Interviewer: The target is a phosphoglycerate mutase family protein from Actinomycetaceae: MGFKLVLIRHGQTELNVQKRFQGQSDVPLNEVGRQQAQQMAEVLGKLPLAAIFSSDLSRAFDTASALAEVTSLPVQVDVRFRERFFGEFEGKNEAELRGTELESAFEQWRNTGDAVSAGVELRAAVGQRVVEAVTLLRAEYPEGTVAVVAHGSTLTQGVVALLGLDPSTWAGFHGLDNCHWAVLEPTRRAPGWRVVEYNAHA

The starting nanobody, numbered sequentially rather than by an antibody scheme, is: QVQLQESGGGLVQAGGSLRLSCTTSGFVRNIENLSWFRQAPGEEREFVGRIQLESDYIRYADSVKGRFTISRDNAKNTFYLQMNSLKTEDTAVYYCAALDRRSIKIYWGQGTQVTVSS

Structure prediction before any mutation:
Amino acid sequence: MGFKLVLIRHGQTELNVQKRFQGQSDVPLNEVGRQQAQQMAEVLGKLPLAAIFSSDLSRAFDTASALAEVTSLPVQVDVRFRERFFGEFEGKNEAELRGTELESAFEQWRNTGDAVSAGVELRAAVGQRVVEAVTLLRAEYPEGTVAVVAHGSTLTQGVVALLGLDPSTWAGFHGLDNCHWAVLEPTRRAPGWRVVEYNAHA
Amino acid sequence: QVQLQESGGGLVQAGGSLRLSCTTSGFVRNIENLSWFRQAPGEEREFVGRIQLESDYIRYADSVKGRFTISRDNAKNTFYLQMNSLKTEDTAVYYCAALDRRSIKIYWGQGTQVTVSS
């Protein structure tokens, strides 16, 4: 049995409920998010996991901790799994961006998915850092199932990049819901990876 | 940004020991973790071990458990790989790699050759 990758989006936060950009702001899980993490851990904790990774942001780390508790594995932190940096959008919702100097950047983001003028991390850069991290995880755990708890944009752009698609131009995946997961594994045929499950849940 | 320099490689007979050093400079407070990898000619890069700096959690590859030890000297900004009971299979170029939490990039040293003769 070769390498298998389980990509998990963190549980709900209050900024998810408020439809606010979180990015690399350290926003904690809310009570629903903690319950979601426990429910996810009950299902995924039955897998023979070799390792659990997360970003260093508390919403991801605390989600991963629920899984660590039931598996007796430590959570290992890798900052390459942080959410996409959303620059000047962080903490704001749509209404707070419209009618301000950020309105044109917000419209660019809505239309293209990028907003360099507001300091938003490029989708290609996000995808690249996930591919780099996963490539090293595969070298570290060549015969294991590795769980990674991360964030909506990061997992979306990471999956696109792993599948050999260009994150800067291809936007065909809906993001994972809170505490849902995707399962990927290497394959011999191009692009070298395949999606086994997408947006799975407890 | 973080810069890395490996040293301590060389020729050693099987059963012997070597200690590799990875001296870090630049923005060393930003290091999230430090890893050792190795690569033999014609082979893919192989994980050797990693230390998580905030927790001091250390993981080793199965092939080196019990023989290799990672340690650190914060005053010298240096990480060590103590390699004992060396085998010919340990022959490789050894790299240290640091994950920088500020840039969110991994930085590599240039490598140091370890050759284990029978």

Designer: Every structure and effect discussed here is a prediction, and none comes from measurement.

Interviewer: What happens on changing glutamate 32 to aspartate in the binder's CDR1? The glutamate rests against the target's Val77 and Val79, near the similarly charged Asp56.

Designer: Computed binding goes down, so the starting sequence remains the working design. Asp32 keeps Val79 but loses Val77, while the binder's Arg101 gains a salt bridge to target Asp56 and approaches the positive Arg82. Aspartate has the same charge with one carbon fewer, which suggests that reach matters here.

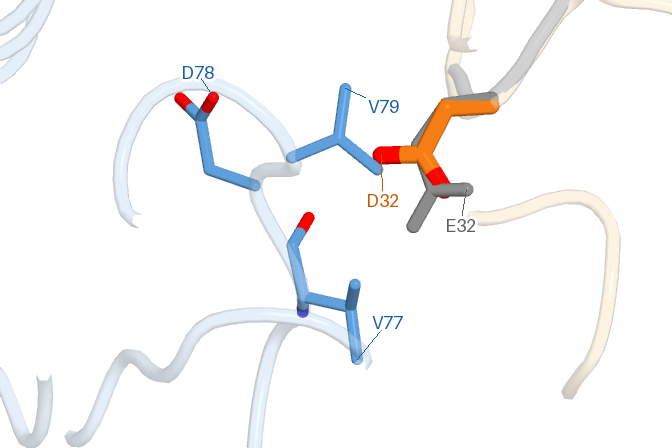
Glutamate 32 to aspartate, with the old side chain gray, the new one orange, and target Val77, Asp78 and Val79 blue. These views use one predicted model apiece and draw its polar contacts as dashes; the text goes by what most predictions agree on, which may be fewer bonds.

Interviewer: In CDR3, Ile104 lies against target Val79 and Arg80. What about isoleucine 104 to alanine?

Designer: It is predicted to be tolerated, with no clear change, and is not carried forward. Ala104 still meets Arg80 but no longer Val79, so that part of the isoleucine's contact seems dispensable.

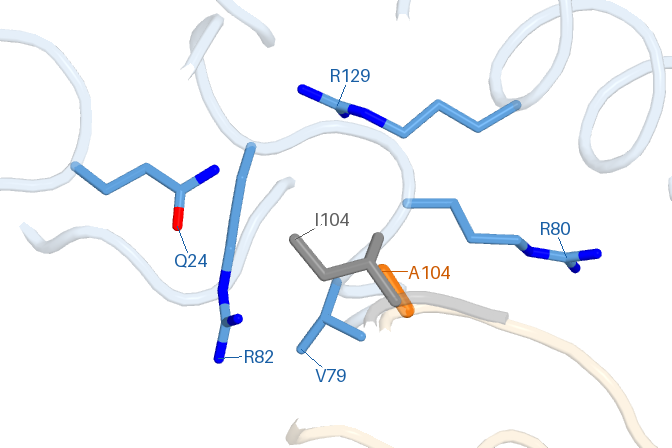
Isoleucine 104 to alanine, with target Val79, Arg80, Arg82 and Arg129.

Interviewer: Arg101, in the same loop, touches target Val79 and makes a backbone hydrogen bond to Arg82. How does arginine 101 to leucine fare?

Designer: That is predicted to be very damaging. The variant has no reliable placement on the target, so its contacts cannot be described. A branched, purely hydrophobic side chain may be a poor substitute for a long one with a polar tip.

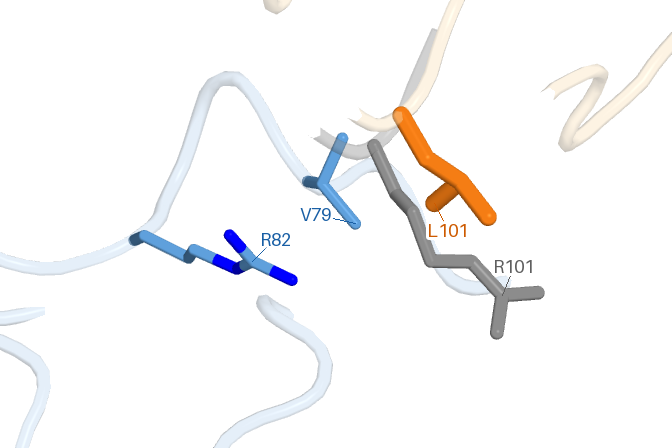
Arginine 101 to leucine, beside target Val79 and Arg82.

Interviewer: Its neighbor Asp100 only grazes target Val79. What comes of aspartate 100 to methionine?

Designer: Computed binding goes down sharply, and no trustworthy bound arrangement emerges. The aspartate's faint contact does not explain this. It might help shape CDR3, but that is conjecture.

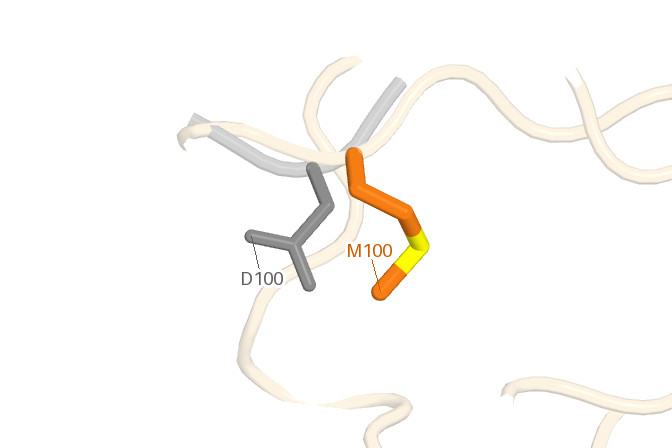
Aspartate 100 to methionine, with no target residue near enough to be drawn.

Interviewer: Leu99 in CDR3 sits against the target's Asp78, Val79 and Arg80. What does leucine 99 to threonine do?

Designer: It is predicted to impair binding. Thr99 merely brushes Asp78 and Val79. Elsewhere, binder Gln52 gains contact with target Gln76, and binder Glu32 is no longer close to target Asp56. The smaller, more polar threonine probably cannot cover the surface that leucine does.

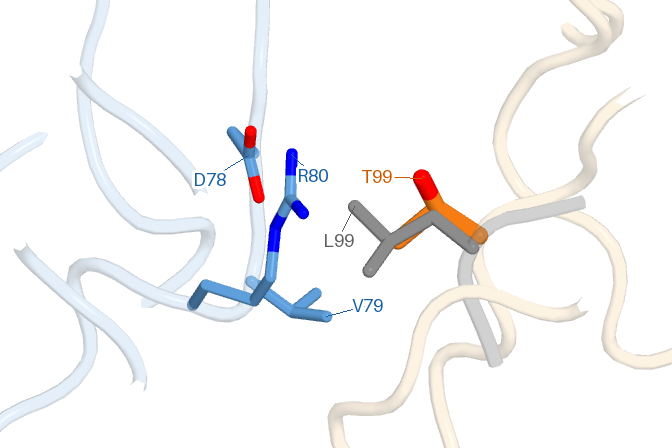
Leucine 99 to threonine, with target Asp78, Val79 and Arg80.

Interviewer: Further along CDR3, Ile106 has only glancing contact with target Arg80 and Leu136. What about isoleucine 106 to leucine?

Designer: This is predicted to be highly advantageous, and Leu106 enters the working design. It touches the same two residues just as lightly, so the contacts do not account for the gain. Moving the side chain's branch away from the backbone may suit the loop's conformation.

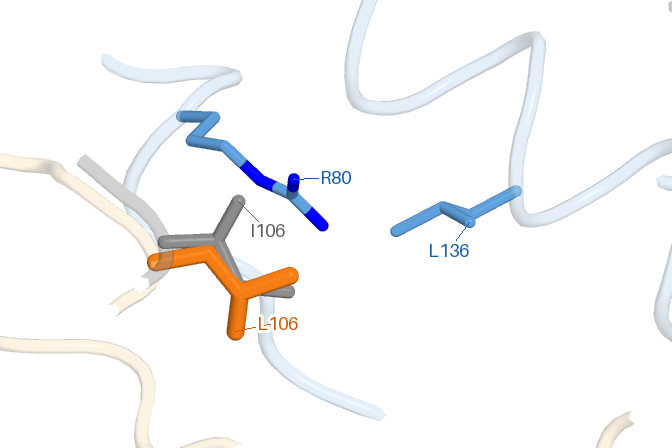
Isoleucine 106 to leucine, near target Arg80 and Leu136.

Interviewer: With that leucine skimming target Arg80 and Leu136, what follows from leucine 106 to glutamate?

Designer: It is computed to be strongly unfavorable, so leucine stays. Glu106 does form a salt bridge with Arg80. Meanwhile, binder Arg59 gains a hydrogen bond to the backbone of target Glu140, and binder Arg50 loses one to target Gln76. The new ion pair may not repay the cost of stripping water from a charge near the hydrophobic Leu136.

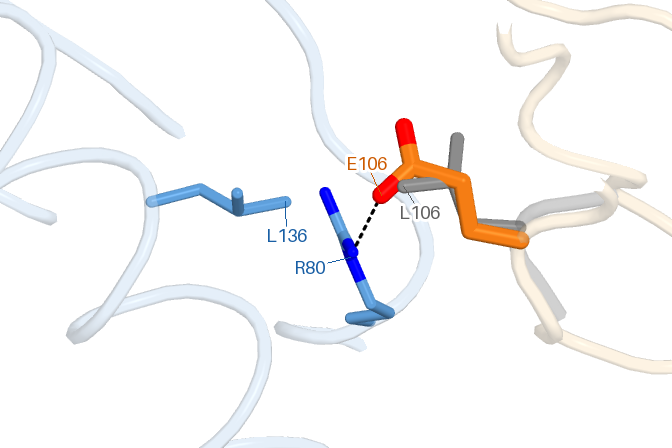
Leucine 106 to glutamate, near target Arg80 and Leu136.

Interviewer: Back at Ile104, which leans on target Val79 and Arg80, how does isoleucine 104 to phenylalanine turn out?

Designer: Computed binding goes down steeply. The ring contacts target Val79, Arg82 and Arg129, and binder Leu106 settles against target Leu136. However, two hydrogen bonds disappear: binder Arg101 to target Arg82, and binder Arg50 to target Gln76. Binder Glu32 also leaves the vicinity of target Asp56. Since alanine is tolerated here, the likely trouble is excess bulk shifting the interface.

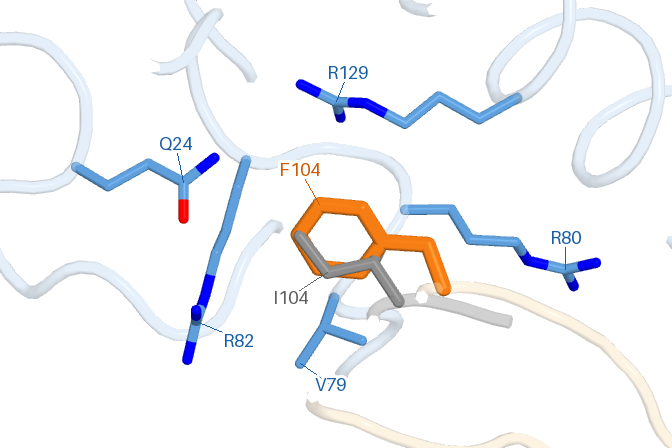
Isoleucine 104 to phenylalanine, with target Val79, Arg80, Arg82 and Arg129.

Interviewer: In CDR2, Arg50 lies on target Phe53, hydrogen bonds to Gln76 and forms a salt bridge with Glu140. What about arginine 50 to leucine?

Designer: The replacement is predicted to impair binding severely, leaving the nanobody's position uncertain. Leucine can supply neither the charge nor the side-chain hydrogen bond, which plausibly explains the loss.

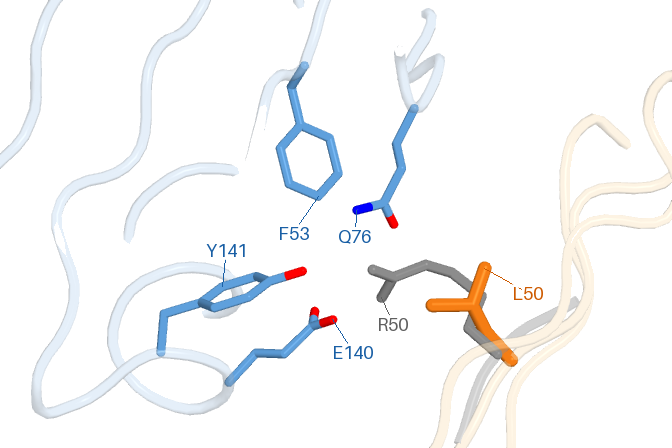
Arginine 50 to leucine, with target Phe53, Gln76, Glu140 and Tyr141.

Interviewer: And leucine 99 to tryptophan, where the leucine covers target Asp78, Val79 and Arg80?

Designer: That is computed to be very unfavorable, and there is no dependable complex to inspect. The double ring may be too large for the space. Taken with threonine, it suggests a narrow range of acceptable sizes.

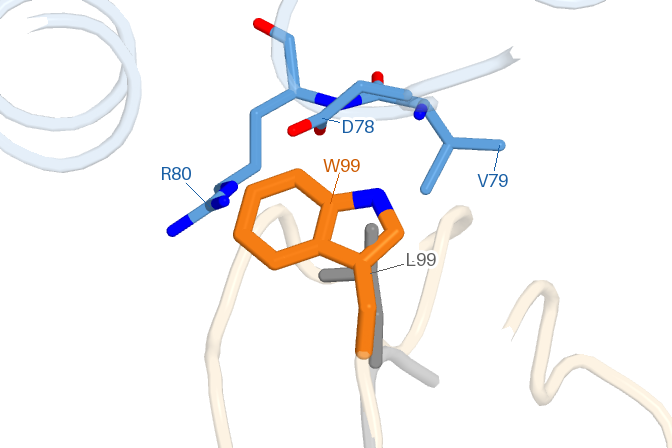
Leucine 99 to tryptophan, with target Asp78, Val79 and Arg80.

Interviewer: In the working design, Arg101 makes its backbone hydrogen bond to target Arg82. What does arginine 101 to tyrosine give?

Designer: Computed binding goes down. Tyr101 preserves that bond and rests on target Val79, while binder Leu106 picks up contact with target Glu132. Those contacts offer no obvious cause. Both tyrosine and leucine remove a positive charge, so that charge may be useful, perhaps because target Asp56 is nearby.

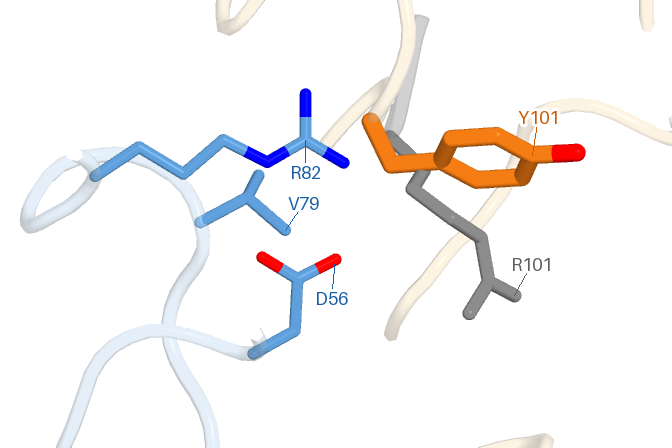
Arginine 101 to tyrosine, beside target Asp56, Val79 and Arg82.

Interviewer: Glu32 still touches target Val77 and Val79, close to the negative Asp56. How about glutamate 32 to tyrosine?

Designer: It is predicted to be highly damaging, and the variant finds no convincing position on the target. Any relief from charge repulsion is apparently outweighed, possibly because a rigid ring fits poorly where a flexible acid sits.

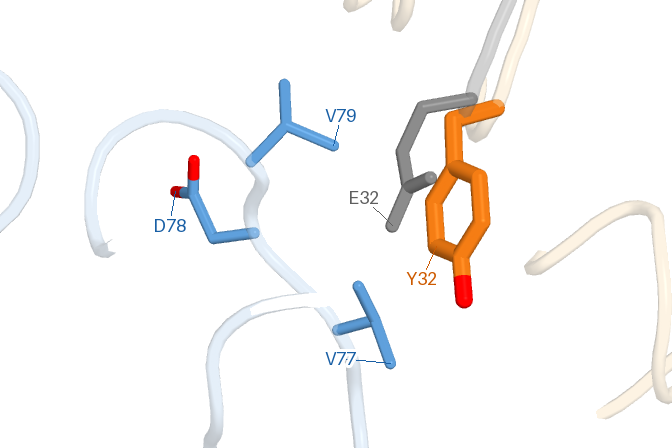
Glutamate 32 to tyrosine, with target Val77, Asp78 and Val79.

Interviewer: Arg59 in CDR2 lies along target Glu140 and Tyr141, with a salt bridge to the first and a hydrogen bond to the second. What happens with arginine 59 to tyrosine?

Designer: Computed binding goes down a long way. Tyr59 still touches Tyr141, but both polar links and the packing against Glu140 are gone. This patch seems to need a positive hydrogen bond donor more than an aromatic surface.

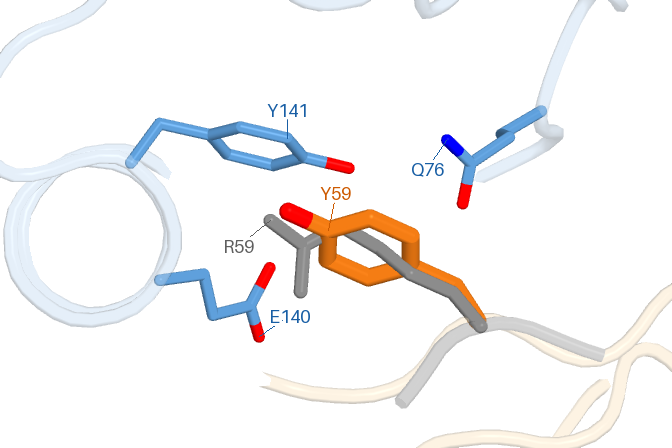
Arginine 59 to tyrosine, with target Gln76, Glu140 and Tyr141.

Interviewer: What about leucine 99 to phenylalanine, again at the contact with target Asp78, Val79 and Arg80?

Designer: It is predicted to impair binding greatly, with no well-defined binding geometry. Hydrophobic character alone appears insufficient. Both aromatic rings and the smaller threonine fall short, which points to leucine's particular size and shape.

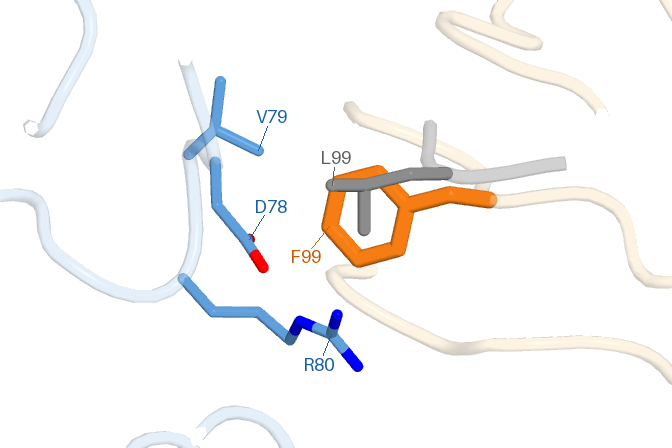
Leucine 99 to phenylalanine, with target Asp78, Val79 and Arg80.

Interviewer: And glutamate 32 to leucine, given the glutamate's place on target Val77 and Val79 and near Asp56?

Designer: That is computed to be strongly unfavorable. Leu32 touches both valines, and binder Arg59 gains a hydrogen bond to the backbone of target Glu140. But binder Arg50 loses its bond to target Gln76, as does binder Gln52 to the backbone of target Val77. Considering aspartate and tyrosine too, the site seems to need both glutamate's length and its acidic tip.

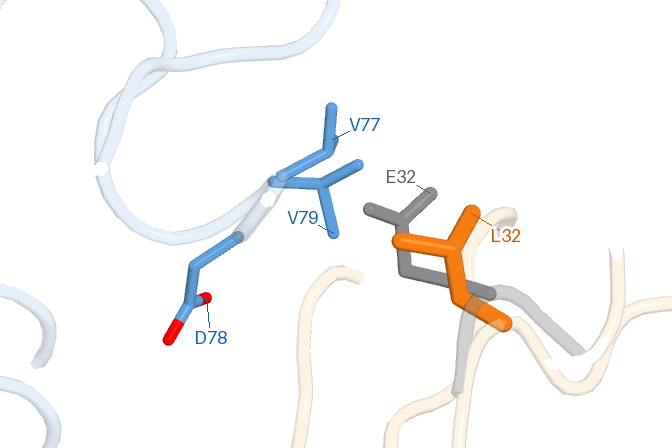
Glutamate 32 to leucine, with target Val77, Asp78 and Val79.

Interviewer: Ser103 in CDR3 makes no consistent contact with the target. What does serine 103 to threonine do?

Designer: Computed binding is essentially unchanged, and the working design keeps serine. Thr103 finds no regular partner either, although binder Glu32 is no longer near target Asp56. The added methyl group probably has little to interact with.

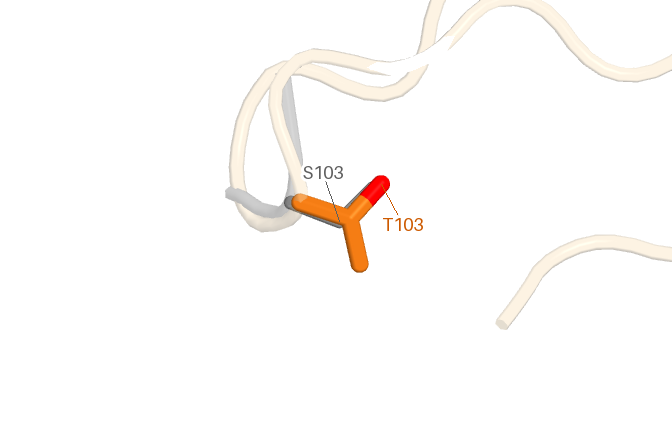
Serine 103 to threonine, with no target residue near enough to be drawn.

Interviewer: In CDR1, Asn33 just brushes target Val77. How does asparagine 33 to threonine fare?

Designer: It is predicted to improve binding, and Thr33 joins Leu106 in the working design. Its contact with Val77 remains marginal and does not explain the benefit. Threonine's branched side chain might steady the loop beside the binder's Glu32.

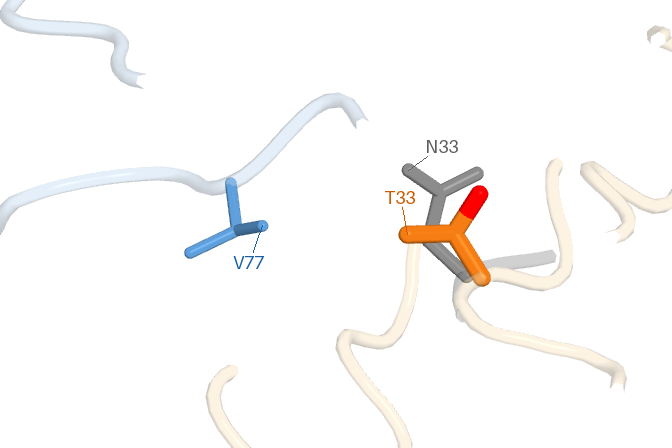
Asparagine 33 to threonine, near target Val77.

Interviewer: Arg50 still engages target Phe53, Gln76 and Glu140. What about arginine 50 to asparagine?

Designer: It is predicted to be severely damaging, and the nanobody cannot be placed with any certainty. Asparagine can form hydrogen bonds, but it is short and neutral. Together with leucine, it suggests that this position depends on arginine's reach and charge.

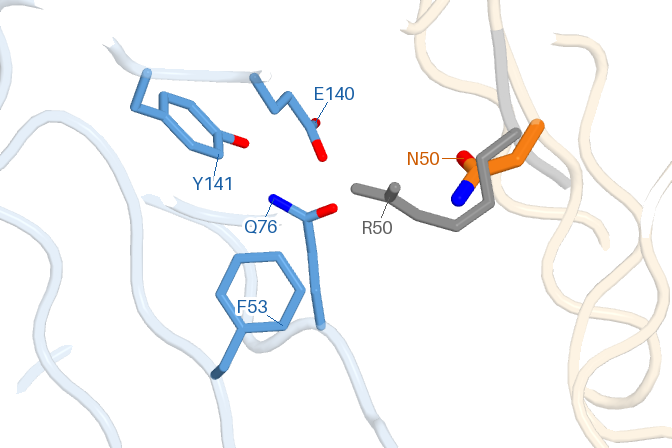
Arginine 50 to asparagine, with target Phe53, Gln76, Glu140 and Tyr141.

Interviewer: Which design comes out best overall?

Designer: The one carrying isoleucine 106 to leucine and asparagine 33 to threonine. Its computed binding is far better than that of the starting nanobody, and its interface is predicted with confidence. Its sequence is: QVQLQESGGGLVQAGGSLRLSCTTSGFVRNIETLSWFRQAPGEEREFVGRIQLESDYIRYADSVKGRFTISRDNAKNTFYLQMNSLKTEDTAVYYCAALDRRSIKLYWGQGTQVTVSS

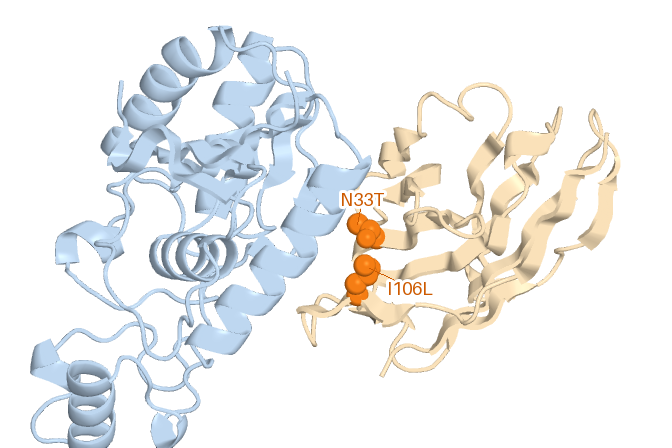
The whole final complex, with the target pale blue, the binder pale orange, and the binder's Thr33 and Leu106 side chains as orange spheres.

Interviewer: So what does this target want from a binder?

Designer: The predictions favor long, positive side chains facing target Glu140, supplied by binder Arg50 and Arg59. Along the target stretch from Val77 to Arg82, they favor glutamate at binder position 32, leucine at 99 and arginine at 101. In the final model, Glu32 hydrogen bonds to the backbone of target Val79, which may help explain its value despite the nearby Asp56 and Asp78.

The binder's Gln52 and Tyr57 also meet the target around Gln76, and its framework residues Phe37 and Phe47 rest on target Leu136 and Glu140, though no variant tests them. At the binder's margins, the predictions prefer leucine at 106, threonine at 33 and aspartate at 100, even though all three make little contact.

They argue against neutral replacements for those three arginines, aromatic rings at 32, 99 or 104, shorter side chains at 32 or 99, leucine at 32, and glutamate at 106, even when it gains a salt bridge.